# Nanobody mutations against a sigma-70 region 2 domain protein

The target is an RNA polymerase sigma-70 region 2 domain-containing protein from Sphingobacteriia.

Target sequence: MKEFEKYTDGEVIQKVVKGETKLFEIIIRRYNPFLYKIGRSYNYKHEDTQDLMQDTFIDVFIGLPKFENRSTLKTWIIKIMLNNCYKMQQKWSAKV

Starting nanobody, numbered sequentially rather than by an antibody scheme: QVKLQQSGGGLVQPGGSLRLSCAASESIDGLLVAGWYRQAPGNQRELVATILLEFRITYADSVKGRFTISRDNAKNTVYLQMNNLEPGDTAVYYCNLRLLGRSGESEDYWGQGTQVTVSS

All structures and outcomes here are computed predictions, and none has been confirmed by experiment.

Mutant 1. With p.Thr50Ser in CDR2, predicted binding is about the same as for the starting design, which remains the running best. The binder's Thr50 has no consistent contact with the target, and the smaller serine only grazes target Gln54, so removing the methyl group appears to cost little.

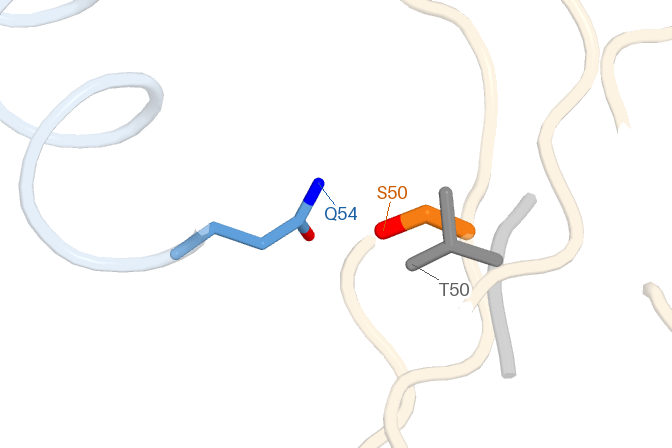
The p.Thr50Ser site near target Gln54, with the old side chain in gray, the new one in orange and the target in blue. Only one of the repeated predictions is pictured each time, with dashes for its possible hydrogen bonds; only those that persist from model to model count as bonds in the text.

Mutant 2. The pair p.Leu53Met + p.Arg98His gives a far poorer predicted binder. In the running best, Leu53 of CDR2 rests against target Phe24 and Phe61, while Arg98 of CDR3 forms a salt bridge with target Asp55 and leans on Ile58. The mutant has no reliable placement on the target. Histidine is shorter than arginine and mostly uncharged, and methionine is more flexible than leucine, so either could be responsible.

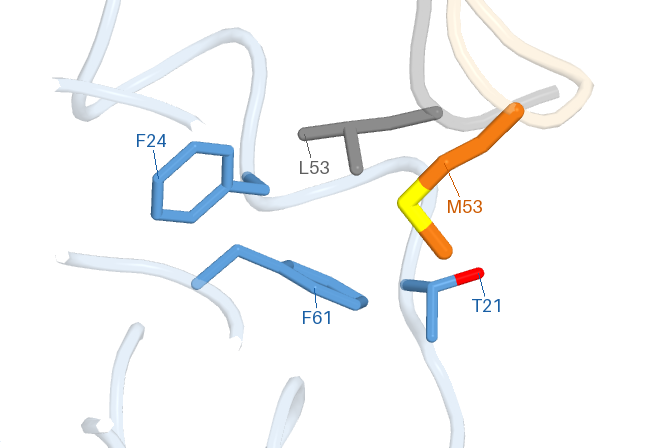
The p.Leu53Met site, laid onto the earlier design's pose, with target Thr21, Phe24 and Phe61.

Mutant 3. A far poorer predicted binder results from p.Leu52Arg. This CDR2 leucine lies against target Gln54 and Ile58, and with arginine no dependable complex emerges. A long, charged side chain probably fits badly where a compact hydrocarbon covers the target's isoleucine.

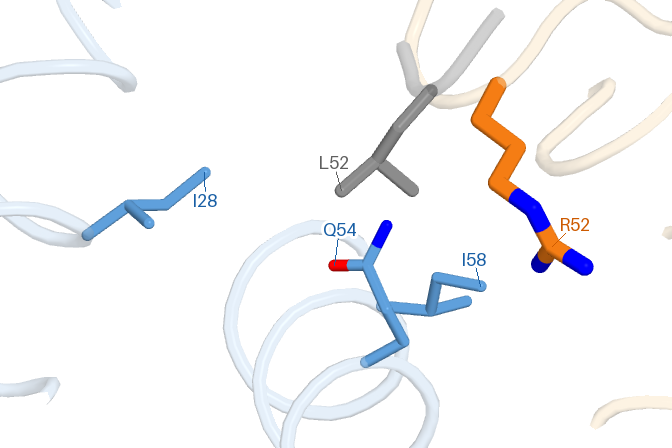
The p.Leu52Arg site with target Ile28, Gln54 and Ile58.

Mutant 4. On its own, p.Leu53Lys makes a much poorer predicted binder. The leucine's fit against target Phe24 and Phe61 gives way to an uncertain binding mode. The likely reason is that this aromatic patch favors a nonpolar partner and offers no opposite charge for lysine.

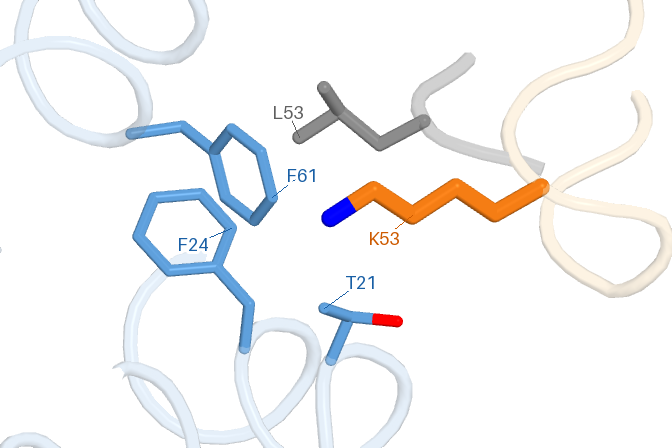
The p.Leu53Lys site, laid onto the earlier design's pose, with target Thr21, Phe24 and Phe61.

Mutant 5. Combining p.Arg98Leu + p.Leu100Ala in CDR3 also yields a far poorer predicted binder, with no trustworthy pose. Leucine cannot replace the salt bridge from Arg98 to target Asp55, and alanine has little of the bulk that Leu100 sets against target Ile62. The effects cannot be separated, although this mutant and mutant 2 both lose Arg98.

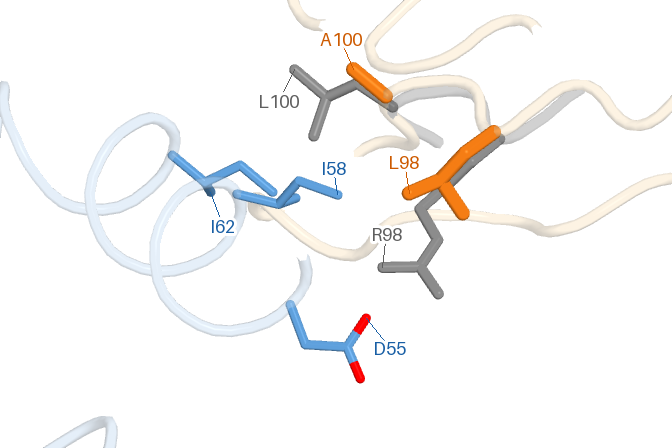
The p.Arg98Leu + p.Leu100Ala sites with target Asp55, Ile58 and Ile62.

Mutant 6. With p.Val33Leu + p.Leu100Lys, the nanobody is a better predicted binder, and both mutations enter the running best. Leu33 in CDR1 sits against target Ile58 as valine did, while Lys100 gives up the leucine's contact with target Ile62. Elsewhere, binder Phe55 reaches target Thr21, and binder Leu52 leaves target Gln54. The larger residue 33 may fill space better, but neither mutation can be credited alone. The contact from Leu100 is evidently dispensable in this combination.

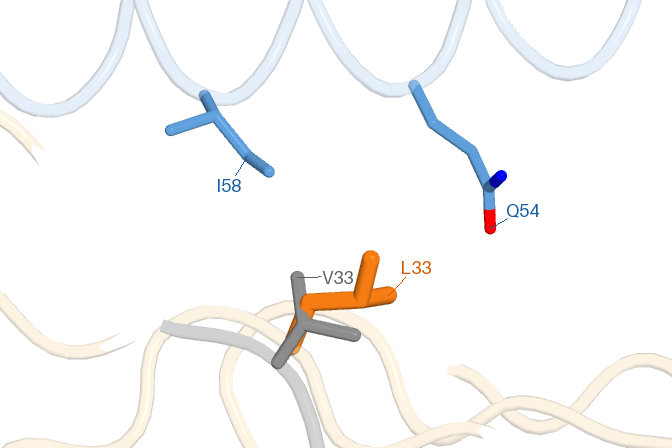
The p.Val33Leu site with target Gln54 and Ile58.

Mutant 7. Next comes p.Leu33Glu, a far poorer predicted binder than the running best. Glutamate still touches target Ile58, but it brings a negative charge close to target Asp55. That repulsion, together with the cost of putting a carboxylate beside a hydrophobic side chain, plausibly explains the drop.

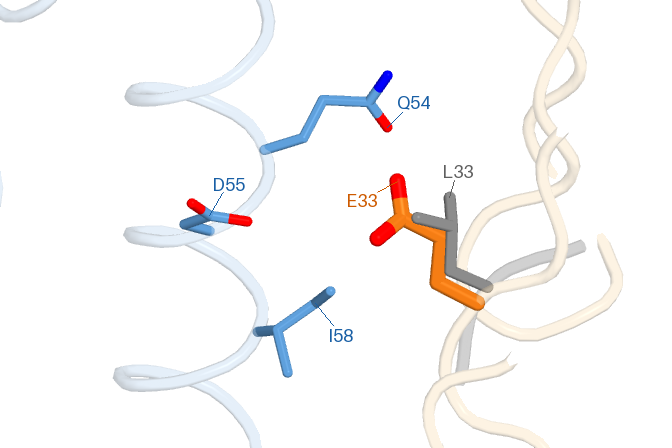
The p.Leu33Glu site with target Gln54, Asp55 and Ile58.

Mutant 8. The CDR2 mutation p.Phe55Leu leaves predicted binding essentially level, and is not kept. The binder's phenylalanine spreads across target Thr21, Lys22, Phe24, Glu25 and Ile28, while leucine retains Lys22, Phe24 and Glu25. Binder Arg56 also loses its salt bridge to target Glu25, and binder Leu52 regains target Gln54. A smaller hydrophobic group seems sufficient here.

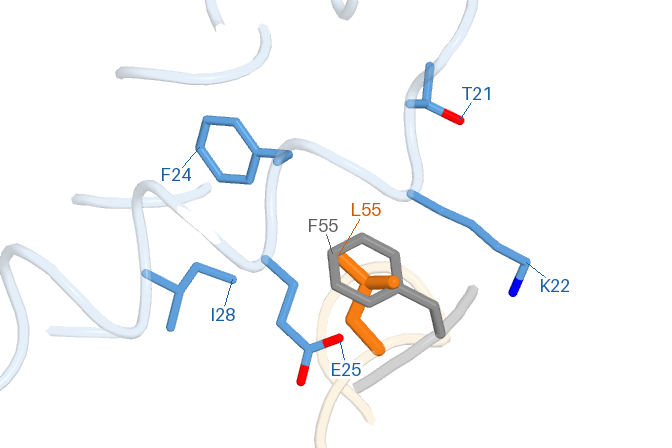
The p.Phe55Leu site with target Thr21, Lys22, Phe24, Glu25 and Ile28.

Mutant 9. Carrying p.Arg56His, the nanobody is neither a better nor a poorer predicted binder, so arginine stays. In CDR2, Arg56 pairs with target Glu25 and rests on Ile28, but also lies near the target's positively charged Arg29. Histidine hydrogen-bonds to Glu25 and lies against both it and Ile28, while binder Phe55 slips off target Thr21. Relief from repulsion may offset the lost salt bridge.

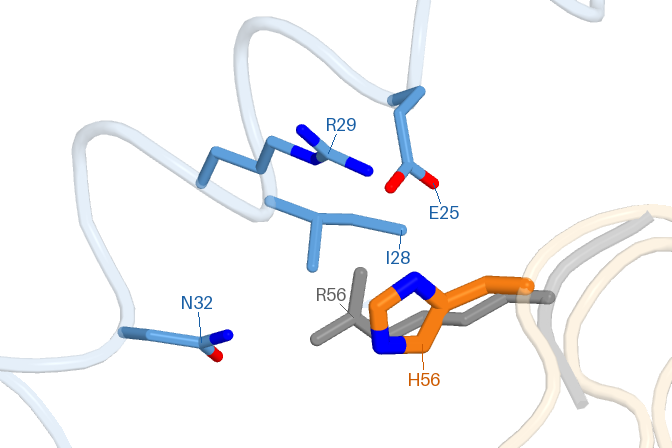
The p.Arg56His site with target Glu25, Ile28, Arg29 and Asn32.

Mutant 10. Predicted binding hardly moves with p.Thr58Val, and the running best stands. This CDR2 threonine only brushes target Gln50, and the similarly sized valine brushes Gln50 and Gln54. With such light contact, exchanging a hydroxyl for a methyl seems to matter little.

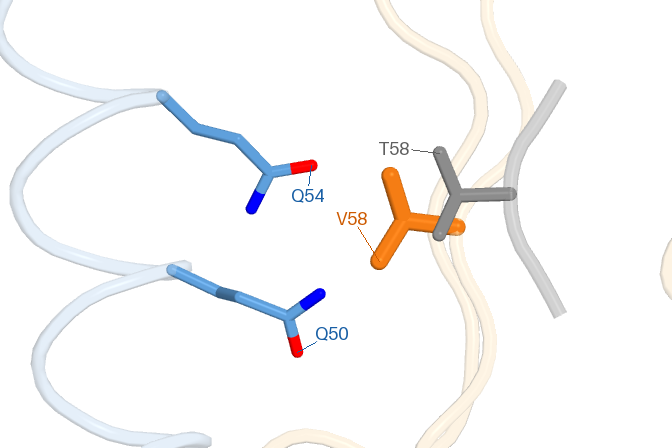
The p.Thr58Val site with target Gln50 and Gln54.

Mutant 11. In CDR3, p.Leu99Tyr produces a better predicted binder and is carried forward. Neither leucine nor tyrosine touches the target consistently, so direct contact does not explain the gain. Elsewhere, binder Leu33 now meets target Gln54, and the framework's Tyr37 hydrogen-bonds to that same glutamine, while binder Phe55 loses target Ile28. The tyrosine may act indirectly, by adjusting the loop or how the nanobody sits.

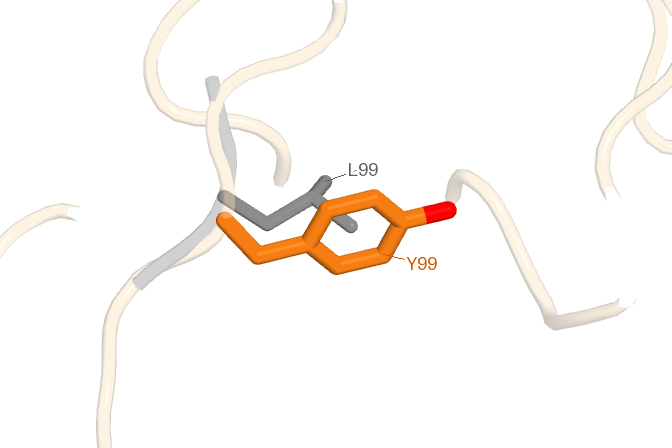
The p.Leu99Tyr site, with no target residue close enough to be drawn.

Mutant 12. Applied to the new running best, p.Thr50Ser gives an equally good predicted binder and is not adopted. The binder's Thr50 now hydrogen-bonds to target Gln54 as well as resting against it. Serine keeps the hydrogen bond but loses the packing, which again suggests that the methyl group is expendable.

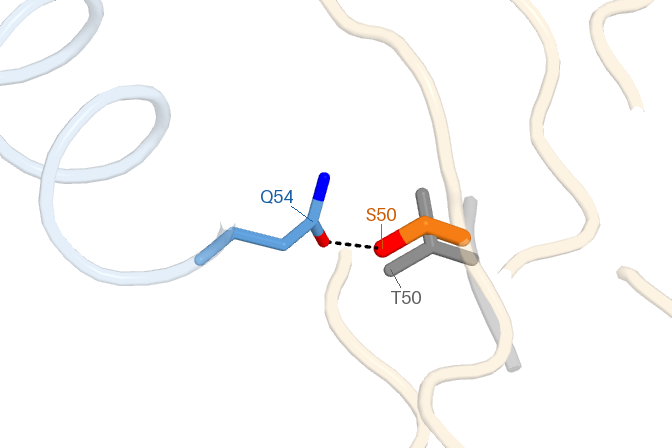
The p.Thr50Ser site with target Gln54.

Mutant 13. With p.Leu53Arg, the design is a far poorer predicted binder. The leucine's contacts with target Phe24 and Phe61 are replaced by no convincing pose at all. Arginine can stack on aromatic rings in other settings, but this result echoes lysine and suggests that the patch tolerates a long, positive side chain poorly.

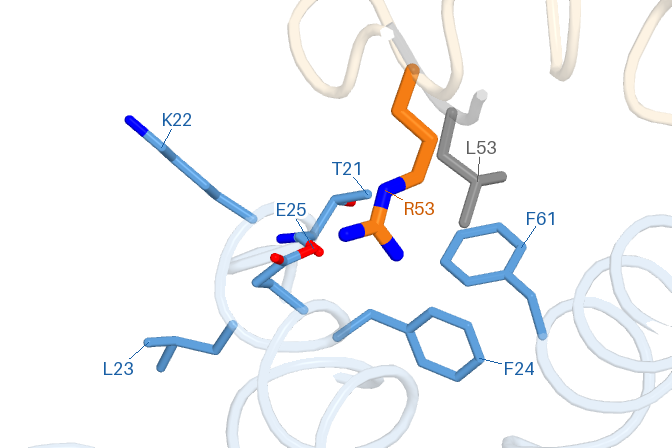
The p.Leu53Arg site, laid onto the earlier design's pose, with target residues including Phe24, Glu25 and Phe61.

Mutant 14. The mutation p.Arg56Lys makes no real difference to predicted binding, so the running best is unchanged. Lysine has no lasting target contact, giving up arginine's salt bridge to Glu25, its packing on Ile28 and its closeness to Arg29. As with histidine, this suggests that arginine's attractions and repulsion roughly cancel.

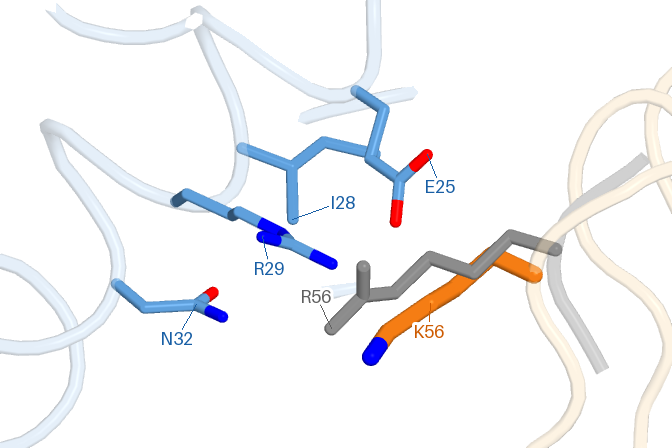
The p.Arg56Lys site with target Glu25, Ile28, Arg29 and Asn32.

Mutant 15. Together, p.Arg56His + p.Arg98Tyr make a much poorer predicted binder. The original arginines form salt bridges with target Glu25 and Asp55, respectively, and the mutant cannot be placed with confidence. Because p.Arg56His alone was neutral in an earlier background, suspicion falls on Tyr98, which has no positive charge to offer Asp55.

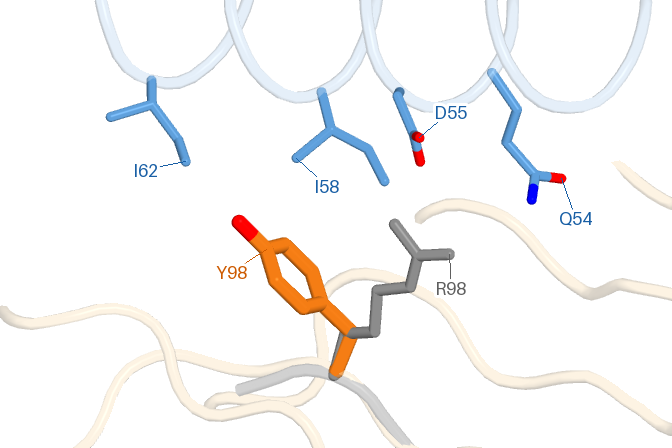
The p.Arg98Tyr site, laid onto the earlier design's pose, with target Gln54, Asp55, Ile58 and Ile62.

Mutant 16. The CDR2 pair p.Thr50Val + p.Phe55His is a poorer predicted binder. Valine lacks the hydroxyl that bonds to target Gln54 and only skims that residue. Of phenylalanine's contacts with target Thr21, Lys22 and Glu25, the more polar histidine keeps just Lys22. Binder Leu32 in CDR1 also loses target Phe61. Either mutation, or both, could account for the decline.

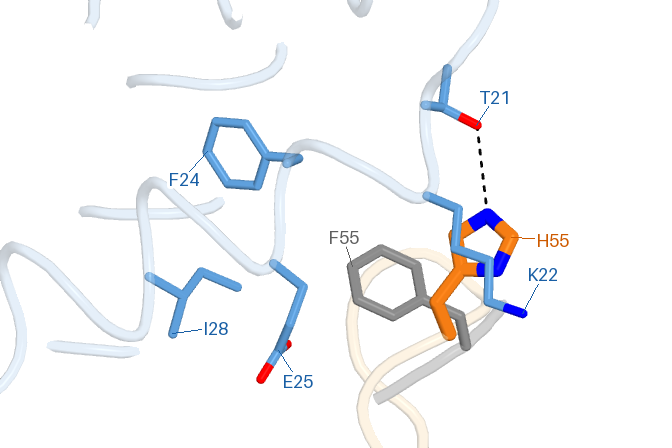
The p.Phe55His site with target Thr21, Lys22, Phe24, Glu25 and Ile28.

Mutant 17. Introducing p.Leu33Asp leads to a far poorer predicted binder. Leucine lies against target Gln54 and Ile58; aspartate keeps Ile58 and hydrogen-bonds to Gln54, while binder Tyr37 loses its own bond to that glutamine. New contacts from binder Leu52 to target Gln54 and from binder Phe55 to target Ile28 do not compensate. As with glutamate, partly burying an acid beside the target's isoleucine is the probable cost.

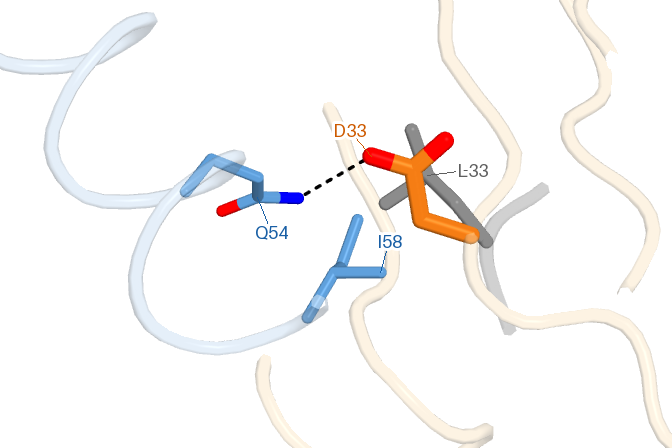
The p.Leu33Asp site with target Gln54 and Ile58.

Mutant 18. With p.Arg56Trp comes a better predicted binder, which becomes the running best. Tryptophan gives up the salt bridge to target Glu25 and instead lies across Glu25, Ile28 and Arg29, while binder Phe55 recovers target Ile28. Histidine and lysine also escaped the repulsion from Arg29 without improving the prediction, so the advantage probably comes from the broad ring covering more of this helix.

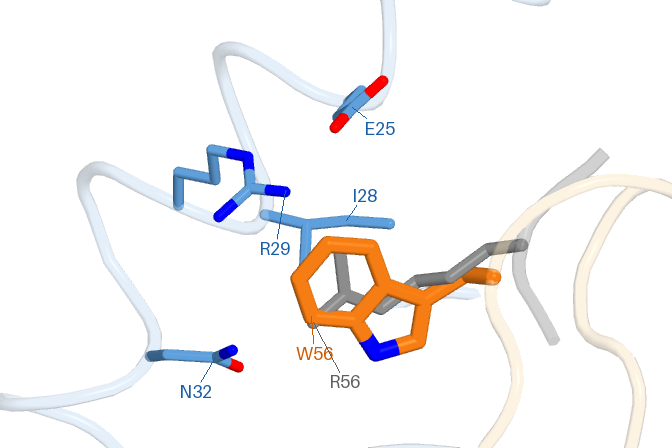
The p.Arg56Trp site with target Glu25, Ile28, Arg29 and Asn32.

Mutant 19. The mutation p.Thr50Trp gives a far poorer predicted binder and is not kept. Tryptophan presses against target Gln50, Asp51 and Gln54, and the framework's Gln44 gains a hydrogen bond to target Lys45, but threonine's hydrogen bond to Gln54 disappears. Despite the wider contact, the bulky ring probably crowds a polar site that accommodates threonine or serine.

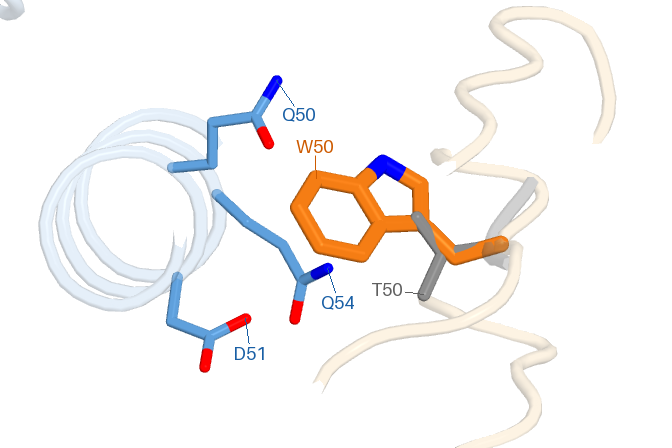
The p.Thr50Trp site with target Gln50, Asp51 and Gln54.

The best design overall is mutant 18, which carries p.Val33Leu + p.Arg56Trp + p.Leu99Tyr + p.Leu100Lys. It is a far better predicted binder than the starting nanobody, and its interface is modelled with confidence.

Final sequence: QVKLQQSGGGLVQPGGSLRLSCAASESIDGLLLAGWYRQAPGNQRELVATILLEFWITYADSVKGRFTISRDNAKNTVYLQMNNLEPGDTAVYYCNLRYKGRSGESEDYWGQGTQVTVSS

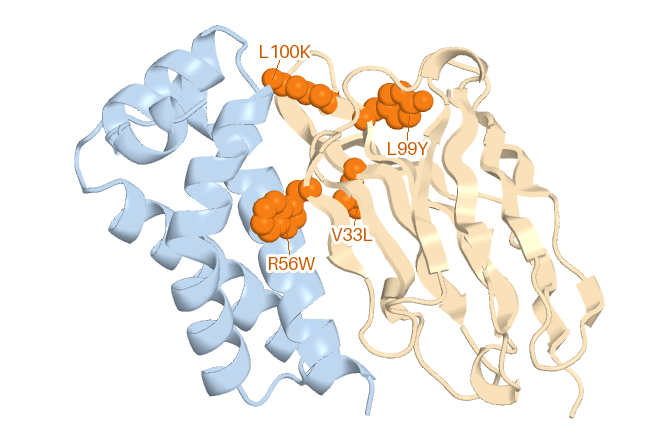
The final complex, with the target in pale blue, the binder in pale orange and the side chains that differ from the start as orange spheres.

What does this target want from a binder? The predictions favor nonpolar cover for its helical surface around Phe24, Ile58, Phe61 and Ile62, supplied by binder Leu32, Leu52 and Leu53. Beside them, binder position 55 accepts phenylalanine or leucine, and position 56 does best with tryptophan across target Glu25, Ile28 and Arg29.

At the more polar part of the site, the predictions favor keeping binder Arg98 opposite target Asp55, although it was only ever replaced alongside another mutation. Target Gln54 is well served by binder Leu33, Tyr37 and a small hydroxyl-bearing residue at position 50. The framework adds untested contacts, from Leu47 to target Asp51 and from Gln44 to target Trp92. Tyr99 appears to help indirectly, and binder positions 58 and 100 seem less demanding.

The predictions argue against acids at binder position 33, long positive side chains at 52 or 53, tryptophan at 50, and giving up Arg98.